# Substitutions in a nanobody against a dienelactone hydrolase domain protein

The target is a dienelactone hydrolase domain-containing protein from Acidobacteriota.

Target sequence: MSNIESMINASGVPSYLARPTGYGQFPGVLVCFEAFGLNDHIKKICALLAHEGYVAIAPDFYHRQPAPRVRSYDDLENTLKLAETLTDDDAMSDSRNAISYLKQQDFVQATQIGVVGFCLGGRLAFLIACRFPEIKAAVPFYGGRIATEGRFAGQTAIPLNEAESISAALLLFFGGQDANIPLEEVKQIDTRLKQLNKKSEVVVYPQAGHGFFCDERASYNAEAAHDAWARTRSFLRTMLVSTT

Starting nanobody, numbered sequentially along the chain: EVQLLESGGGLVQPGGSLRLSCAASGRTISLYIMGWFRQAPGKGREFVATINSGGTTTYYGDSVKGRFTISRDNSKNTAYLQMNSLRAEDTAVYYCAALGALFGNYRKPKDYSYWGQGTQVTVSS

Predicted complex (target, then binder):
Amino acid sequence: MSNIESMINASGVPSYLARPTGYGQFPGVLVCFEAFGLNDHIKKICALLAHEGYVAIAPDFYHRQPAPRVRSYDDLENTLKLAETLTDDDAMSDSRNAISYLKQQDFVQATQIGVVGFCLGGRLAFLIACRFPEIKAAVPFYGGRIATEGRFAGQTAIPLNEAESISAALLLFFGGQDANIPLEEVKQIDTRLKQLNKKSEVVVYPQAGHGFFCDERASYNAEAAHDAWARTRSFLRTMLVSTT
Amino acid sequence: EVQLLESGGGLVQPGGSLRLSCAASGRTISLYIMGWFRQAPGKGREFVATINSGGTTTYYGDSVKGRFTISRDNSKNTAYLQMNSLRAEDTAVYYCAALGALFGNYRKPKDYSYWGQGTQVTVSS
């Protein structure tokens, strides 16, 4: 079964949309990109979610910036220059617009919305779960700076300090050899979520580093990526598709 | 583009100390995770130590933990490796390397984008 995929405008936010071809309504999933922007890897993730029966939307969080808004994986300096332009306030505003777009579509189950995010987008997925009570499920992949302020000046939230507000179930993935995200921070996140009695699971892949899910990079770890995807599929089915 | 130049290698007796320096040029190392690797004759590159871009988190290989200390001074664009209680098995060429802060596995040499030429450390009585 092929997907329907296109660029759309979510109240001024250019976004990539992927959805199943069948009739009826499907749960929605917001996809938050890595610092590299709305690239082929992120679009492929949207397509994988659509193949699994979700309407996936990935906002171009860099839409306020001049082109190019996508950087190659070997262009660290320009990637970080783009990432520093994205404030928490703008990311939350764009996410609200994308979620509202999903809720307005006759092919979306408006009460069944989740979020998945990677790297920079992993942090955003956690923060979205804190601030958007309609989110049922959140899946951060290697989200750094959840227990601290973000890397850049406009990223002043400390998402873990807002975790009491989470109503979503959470499934978080980390690499055990990720120098960006110390295992002490991962333990802090897990401990705090358990203290707050959140429905959460933290999974650490001991041999994986940062960006282990991206099969276009040297950082790819196939064993970790396949296990993480299998867990994500099961988790989203449980949290977003149940009750029929 | 980051260019890395190691210094401070040499001959030292067992139990002695050396401090290696890695001077960077071309770009500030504040954007990079810095690592040290070593290669003994006939062996592959072994992970020694890494330090995150802010200098707040460090990791060490099992064989050097407790004896070696990695540090950095971003204002001088330099990373350091303090090596104490040196042993014969520490004899190797030591390489400085830089890994983009958004990238990879700090233990895998292939994930590092930039490498120095190496400096020889010889531990012999």

All structures and outcomes here are computed predictions, so real binding may differ.

## 1. Thr57Ser/Ala101Phe

With Thr57Ser/Ala101Phe, the binder's predicted affinity rises. In CDR3, Phe101 keeps alanine's backbone hydrogen bond to target Asn180 and adds packing against Leu76, Leu80, Arg151 and Asn180. In CDR2, Ser57 largely gives up threonine's contact with target Pro182, while binder Ser53 gains a hydrogen bond to target Arg151. The ring plausibly helps by covering nonpolar surface, though neither substitution is tested alone here. Both carry forward in the current lead.

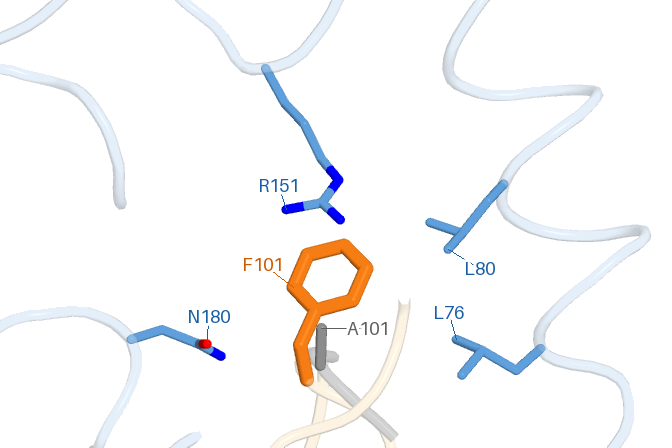
Ala101Phe, with the old side chain gray, the new one orange, and target Leu76, Leu80, Arg151 and Asn180 blue. Each close-up shows one of several predicted models, with close polar atoms joined by dashes; the description keeps to bonds found in a majority of the models.

## 2. Leu31Ser/Asp111Glu

Consider Leu31Ser/Asp111Glu. Relative to the current lead, predicted affinity is lowered. In CDR1, Leu31 rests against target Leu80, which serine only grazes, and binder Phe101 also loses its packing with target Leu76. Binder residue 111 stays peripheral either way, so lost hydrophobic contact is the likelier cause.

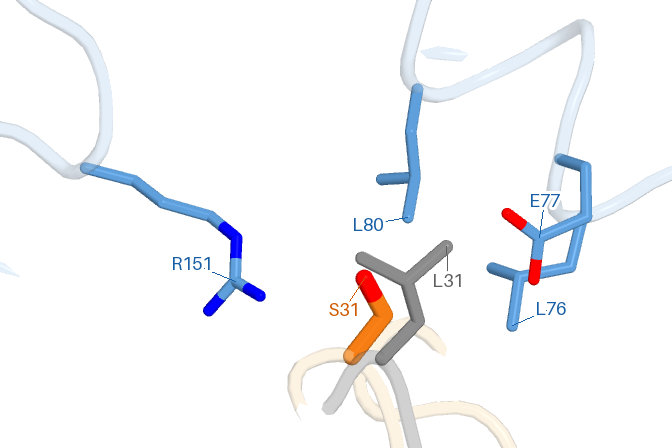
Leu31Ser beside target Leu76, Glu77, Leu80 and Arg151.

## 3. Ser53Gly/Leu102Val

The Ser53Gly/Leu102Val design is predicted to be a far worse binder than the current lead. Glycine lacks the hydroxyl of Ser53, which hydrogen-bonds to target Arg151, and valine is shorter than the leucine that reaches target Phe36, Leu76 and Leu80. Either could matter, but no reliable complex emerges to show the new contacts.

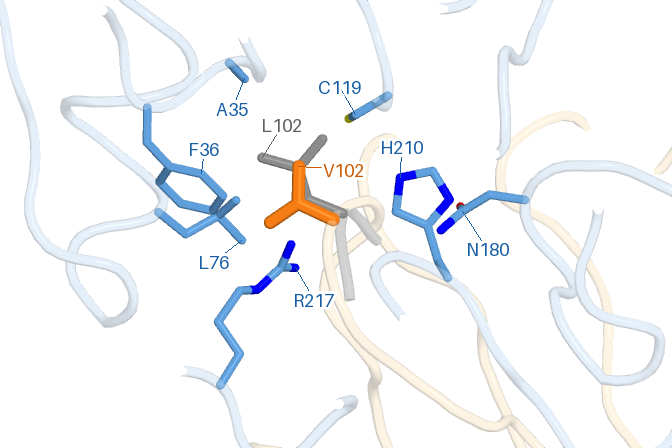
Leu102Val among target residues including Phe36, Leu76 and His210.

## 4. Phe101Asp/Leu102Tyr

Versus the current lead, Phe101Asp/Leu102Tyr is predicted to bind worse. Asp101 forms a salt bridge with target Arg151 but loses contact with Leu76, Leu80 and Asn180. Tyr102 keeps target Leu80 while trading Phe36 and Leu76 for Ala35 and Cys119, and binder Ser53 loses its hydrogen bond. The new charge pair apparently cannot repay these losses.

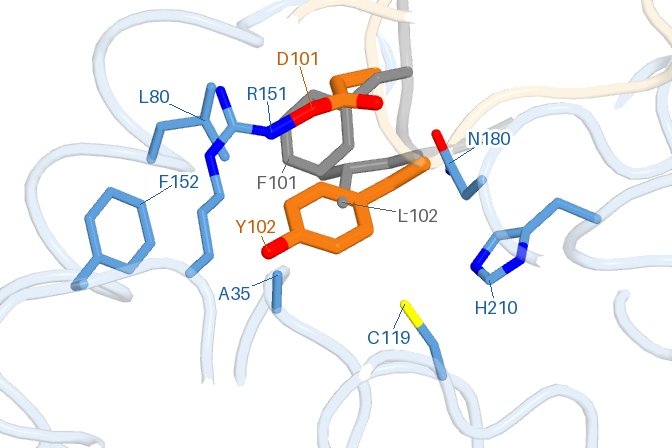
Phe101Asp/Leu102Tyr near target Ala35, Leu80, Cys119 and Arg151.

## 5. Leu31Asn

A substitution is made in the binder: Leu31Asn. The predicted outcome for binding is a steep decline. A polar amide replaces the hydrocarbon lying against target Leu80, and the binder can no longer be placed with confidence. Together with design 2, this suggests that the position prefers a nonpolar side chain.

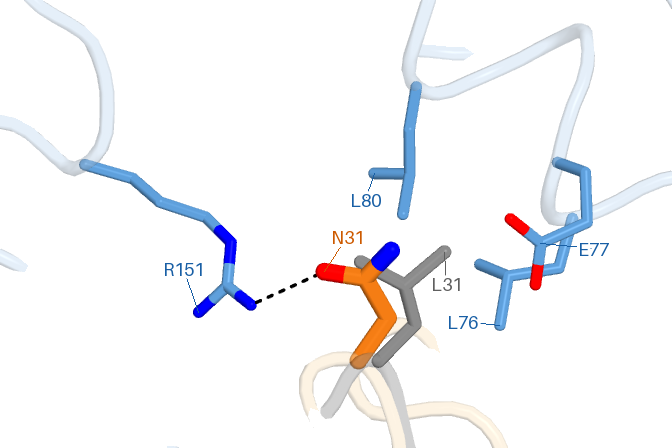
Leu31Asn beside target Leu76, Glu77, Leu80 and Arg151.

## 6. Ser57Leu

With Ser57Leu, predicted affinity falls sharply. Serine only brushes target Pro182, and the leucine design has no dependable bound structure. Since both serine and threonine are accommodated, leucine may be too bulky or too nonpolar here.

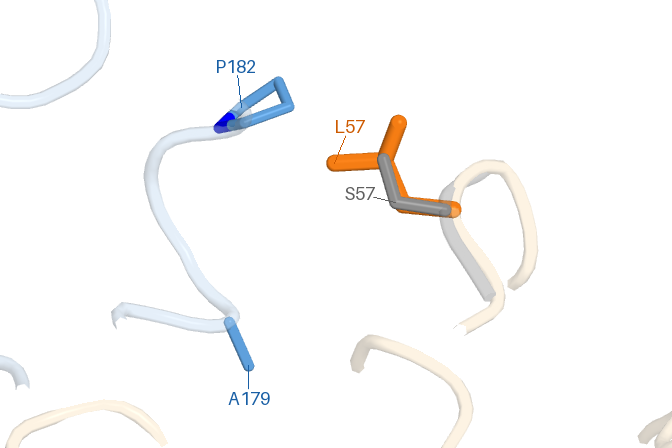
Ser57Leu next to target Ala179 and Pro182.

## 7. Phe103Met/Arg107Asn

Consider Phe103Met/Arg107Asn. Computed affinity is lowered relative to the current lead. Binder Phe103 sits against target Phe36, Tyr73 and Arg217, which methionine merely skims. Asn107 exchanges arginine's packing against target Gln177 for a hydrogen bond. Packing thins at both sites, so the cost cannot be assigned to either.

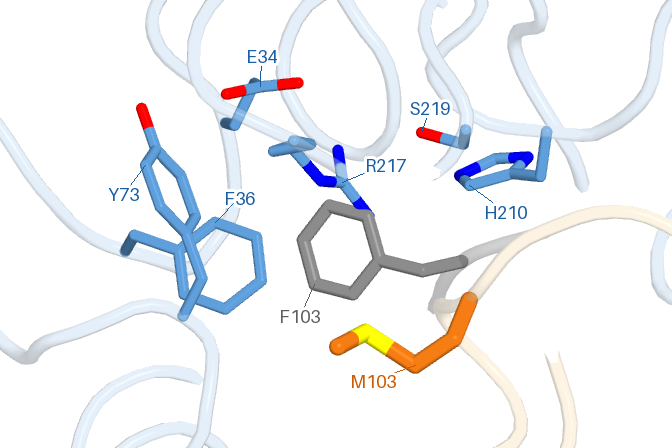
Phe103Met near target Phe36, Tyr73 and Arg217.

## 8. Tyr59Trp/Leu102Trp

The Tyr59Trp/Leu102Trp design is expected to be a much poorer binder than the current lead. Binder Tyr59 lies against target Ala179, and Leu102 fits among target Phe36, Leu76 and Leu80. Bulky indole rings may crowd either site, but the modelled complex is too uncertain to tell.

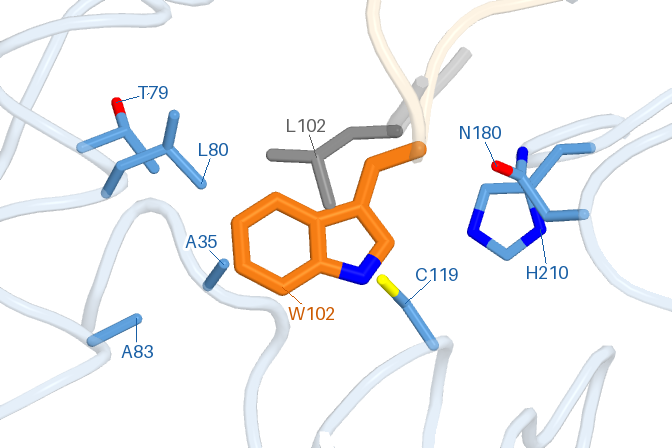
Leu102Trp among target residues including Ala35, Thr79, Leu80 and Cys119.

## 9. Tyr32Met/Arg107Asn

Versus the current lead, Tyr32Met/Arg107Asn is predicted to bind far worse. The original side chains contact target Leu76 and Gln177, respectively, and their replacements cannot be reliably located. Asn107 is compatible with a defined complex in design 7, which points tentatively to the loss of the Tyr32 ring.

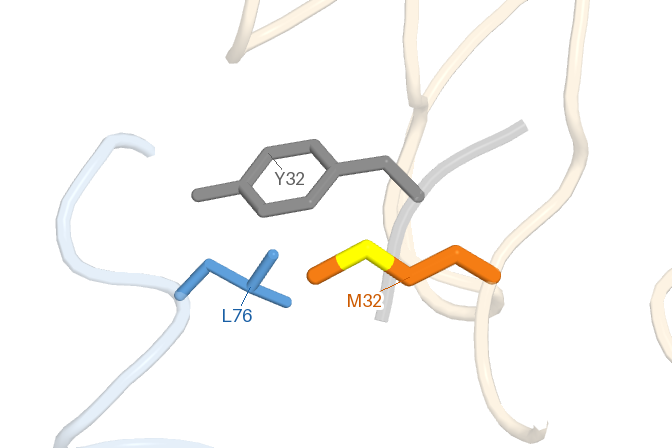
Tyr32Met beside target Leu76.

## 10. Asn105Thr

The binder receives Asn105Thr, and the outcome is a large decline in predicted binding. Asn105 packs against target Gln177 and hydrogen-bonds to both that residue and the Gln207 backbone. Shorter, branched threonine probably cannot bridge these partners, although there is no trustworthy structure to confirm it.

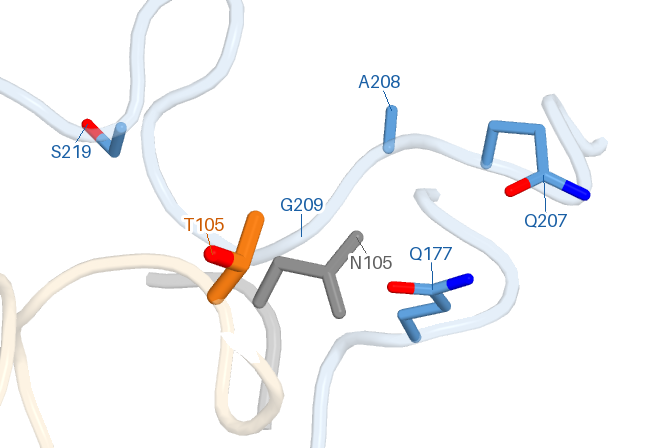
Asn105Thr near target Gln177, Gln207 and Gly209.

## 11. Phe101Gly/Arg107Gly

With Phe101Gly/Arg107Gly, modelled affinity falls. Gly101 preserves the backbone hydrogen bond to target Asn180 but none of the ring's packing, and Gly107 scarcely reaches target Gln177, where arginine packs. Lost contact surface and a more flexible CDR3 could both contribute.

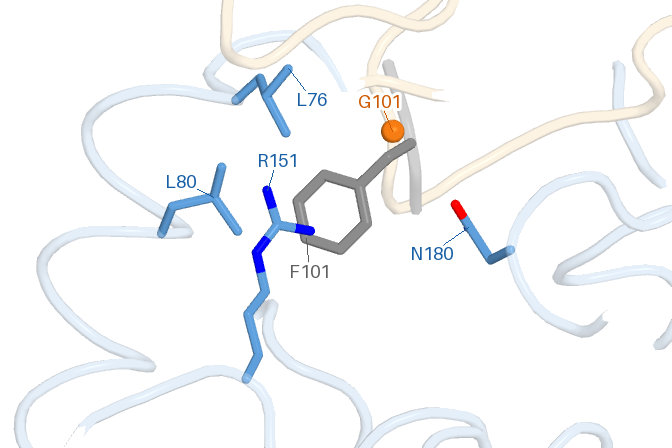
Phe101Gly with target Leu76, Leu80, Arg151 and Asn180.

## 12. Asn105Thr/Tyr106Gln

Consider Asn105Thr/Tyr106Gln. Predicted affinity is greatly lowered relative to the current lead, and no clear binding mode remains. Binder Tyr106 normally covers target Gln177, Asp178 and Ala179, with a backbone-to-backbone hydrogen bond to Gln177. Because Asn105Thr is already very damaging alone, this design says little about glutamine at 106.

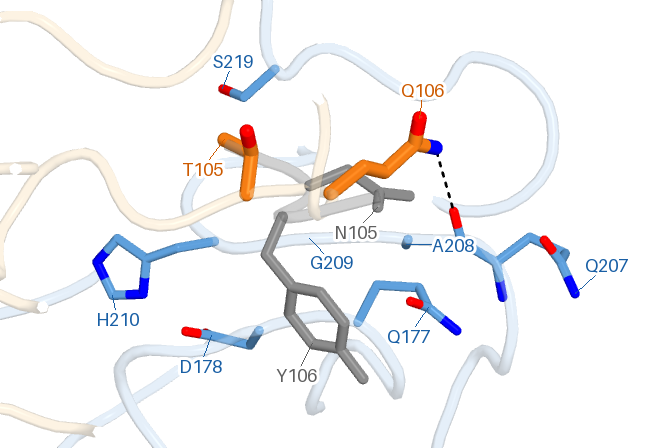
Asn105Thr/Tyr106Gln near target Gln177, Asp178 and Gln207.

## 13. Tyr59His

The Tyr59His design is predicted to be a far weaker binder than the current lead. Tyrosine leans on target Ala179, and the smaller, more polar histidine may not reproduce that fit. The new complex is unresolved, and the old contact hardly explains so large an effect.

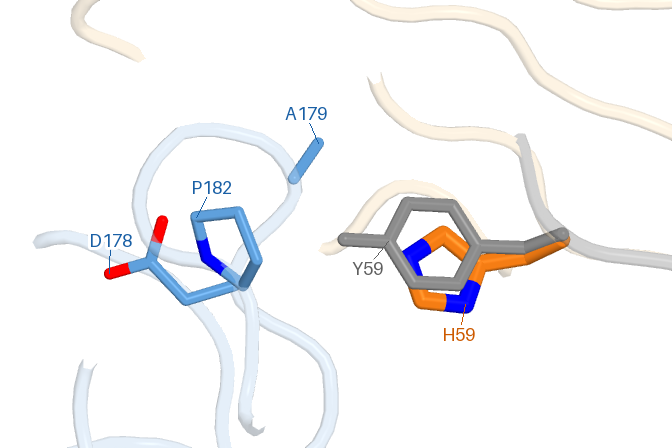
Tyr59His beside target Asp178, Ala179 and Pro182.

## 14. Leu102Phe/Phe103Leu

Versus the current lead, Leu102Phe/Phe103Leu is expected to bind much worse. Both original residues contact target Phe36, and swapping them leaves the binder without a convincing placement. Composition is unchanged, so shape at each position seems to matter more than total hydrophobicity.

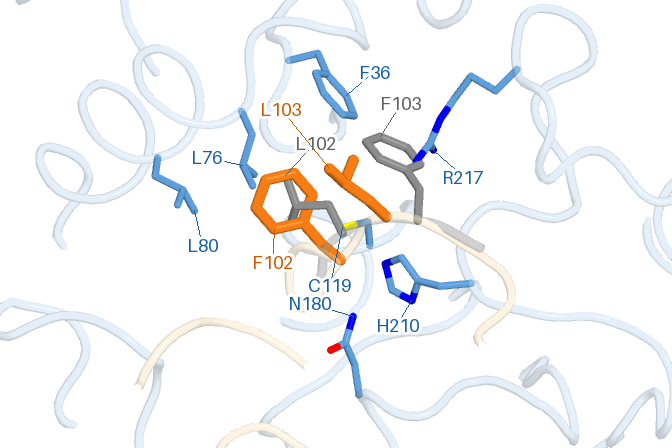
Leu102Phe/Phe103Leu near target Phe36, Leu76, Leu80 and Arg217.

## 15. Phe103Ser

A substitution is made in the binder: Phe103Ser. The predicted outcome for binding is an improvement. Serine gives up the ring's packing against target Phe36, Tyr73 and Arg217 and instead hydrogen-bonds to Arg217. The backbone of binder Leu102 gains a hydrogen bond to the same arginine, suggesting that a small polar residue lets the loop engage it better. Ser103 joins the current lead.

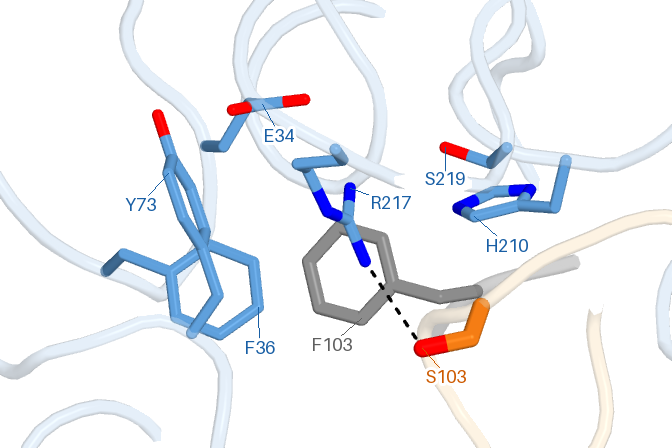
Phe103Ser near target Phe36, Tyr73 and Arg217.

## 16. Ser103Pro

With Ser103Pro, predicted affinity drops steeply. Proline has neither a hydroxyl nor a backbone NH, and it restricts the loop's shape. It may therefore break serine's hydrogen bond to target Arg217 or distort CDR3, though the bound arrangement is too uncertain to say.

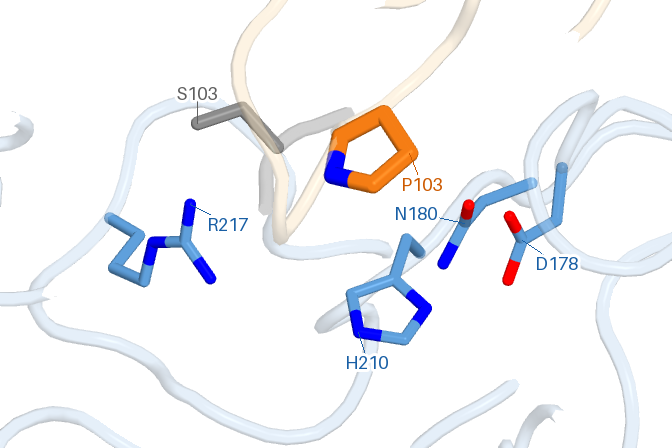
Ser103Pro with target Asp178, Asn180, His210 and Arg217.

## 17. Phe101Gly/Ser103Phe

Consider Phe101Gly/Ser103Phe. Relative to the current lead, computed affinity is greatly lowered. The binder loses both the ring lying against target Leu80 and Arg151 and the serine bonded to target Arg217. This sequence differs from design 1 only by Phe101Gly yet yields no credible complex, which supports a role for Phe101. The contacts do not explain why design 11, also carrying Gly101, retains one.

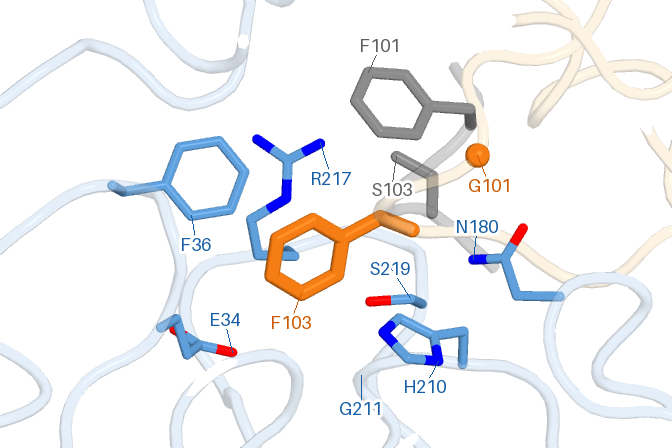
Phe101Gly/Ser103Phe near target Phe36, Asn180, His210 and Arg217.

## What this target wants from a binder

The best overall is design 15, carrying Thr57Ser/Ala101Phe/Phe103Ser. It is predicted to bind far better than the starting nanobody, with moderate confidence in its interface.

Final sequence: EVQLLESGGGLVQPGGSLRLSCAASGRTISLYIMGWFRQAPGKGREFVATINSGGTSTYYGDSVKGRFTISRDNSKNTAYLQMNSLRAEDTAVYYCAALGFLSGNYRKPKDYSYWGQGTQVTVSS

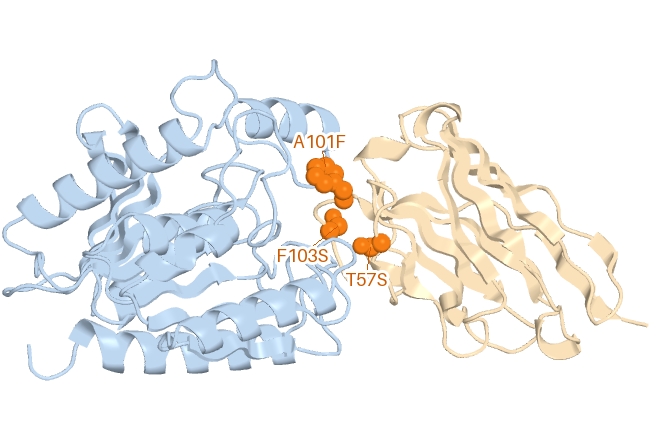
The final complex, with the target pale blue, the binder pale orange, and side chains that differ from the start as orange spheres.

CDR3 carries most of the interface. Facing target Phe36, Leu76 and Leu80, the predictions favor well-fitted hydrophobic or aromatic side chains: Phe101 and Leu102, supported by Leu31 and Tyr32 in CDR1. The case for Leu102 and Tyr32 is less direct, since neither is substituted alone.

Along the target's loops, they favor precise hydrogen bonding. Binder Ser103 engages target Arg217, binder Asn105 bridges target Gln177 and Gln207, and the backbones of binder Gly104 and Tyr106 pair with target His210 and Gln177, respectively. Near target Ala179 and Pro182, they favor tyrosine at binder position 59 and a small polar residue at 57.

The predictions argue against polar residues at 31, leucine at 57, histidine at 59, removal of the ring at 101, proline at 103 and threonine at 105. They reward chemistry matched to each site: a ring at 101, but a small hydrogen-bonding side chain at 103.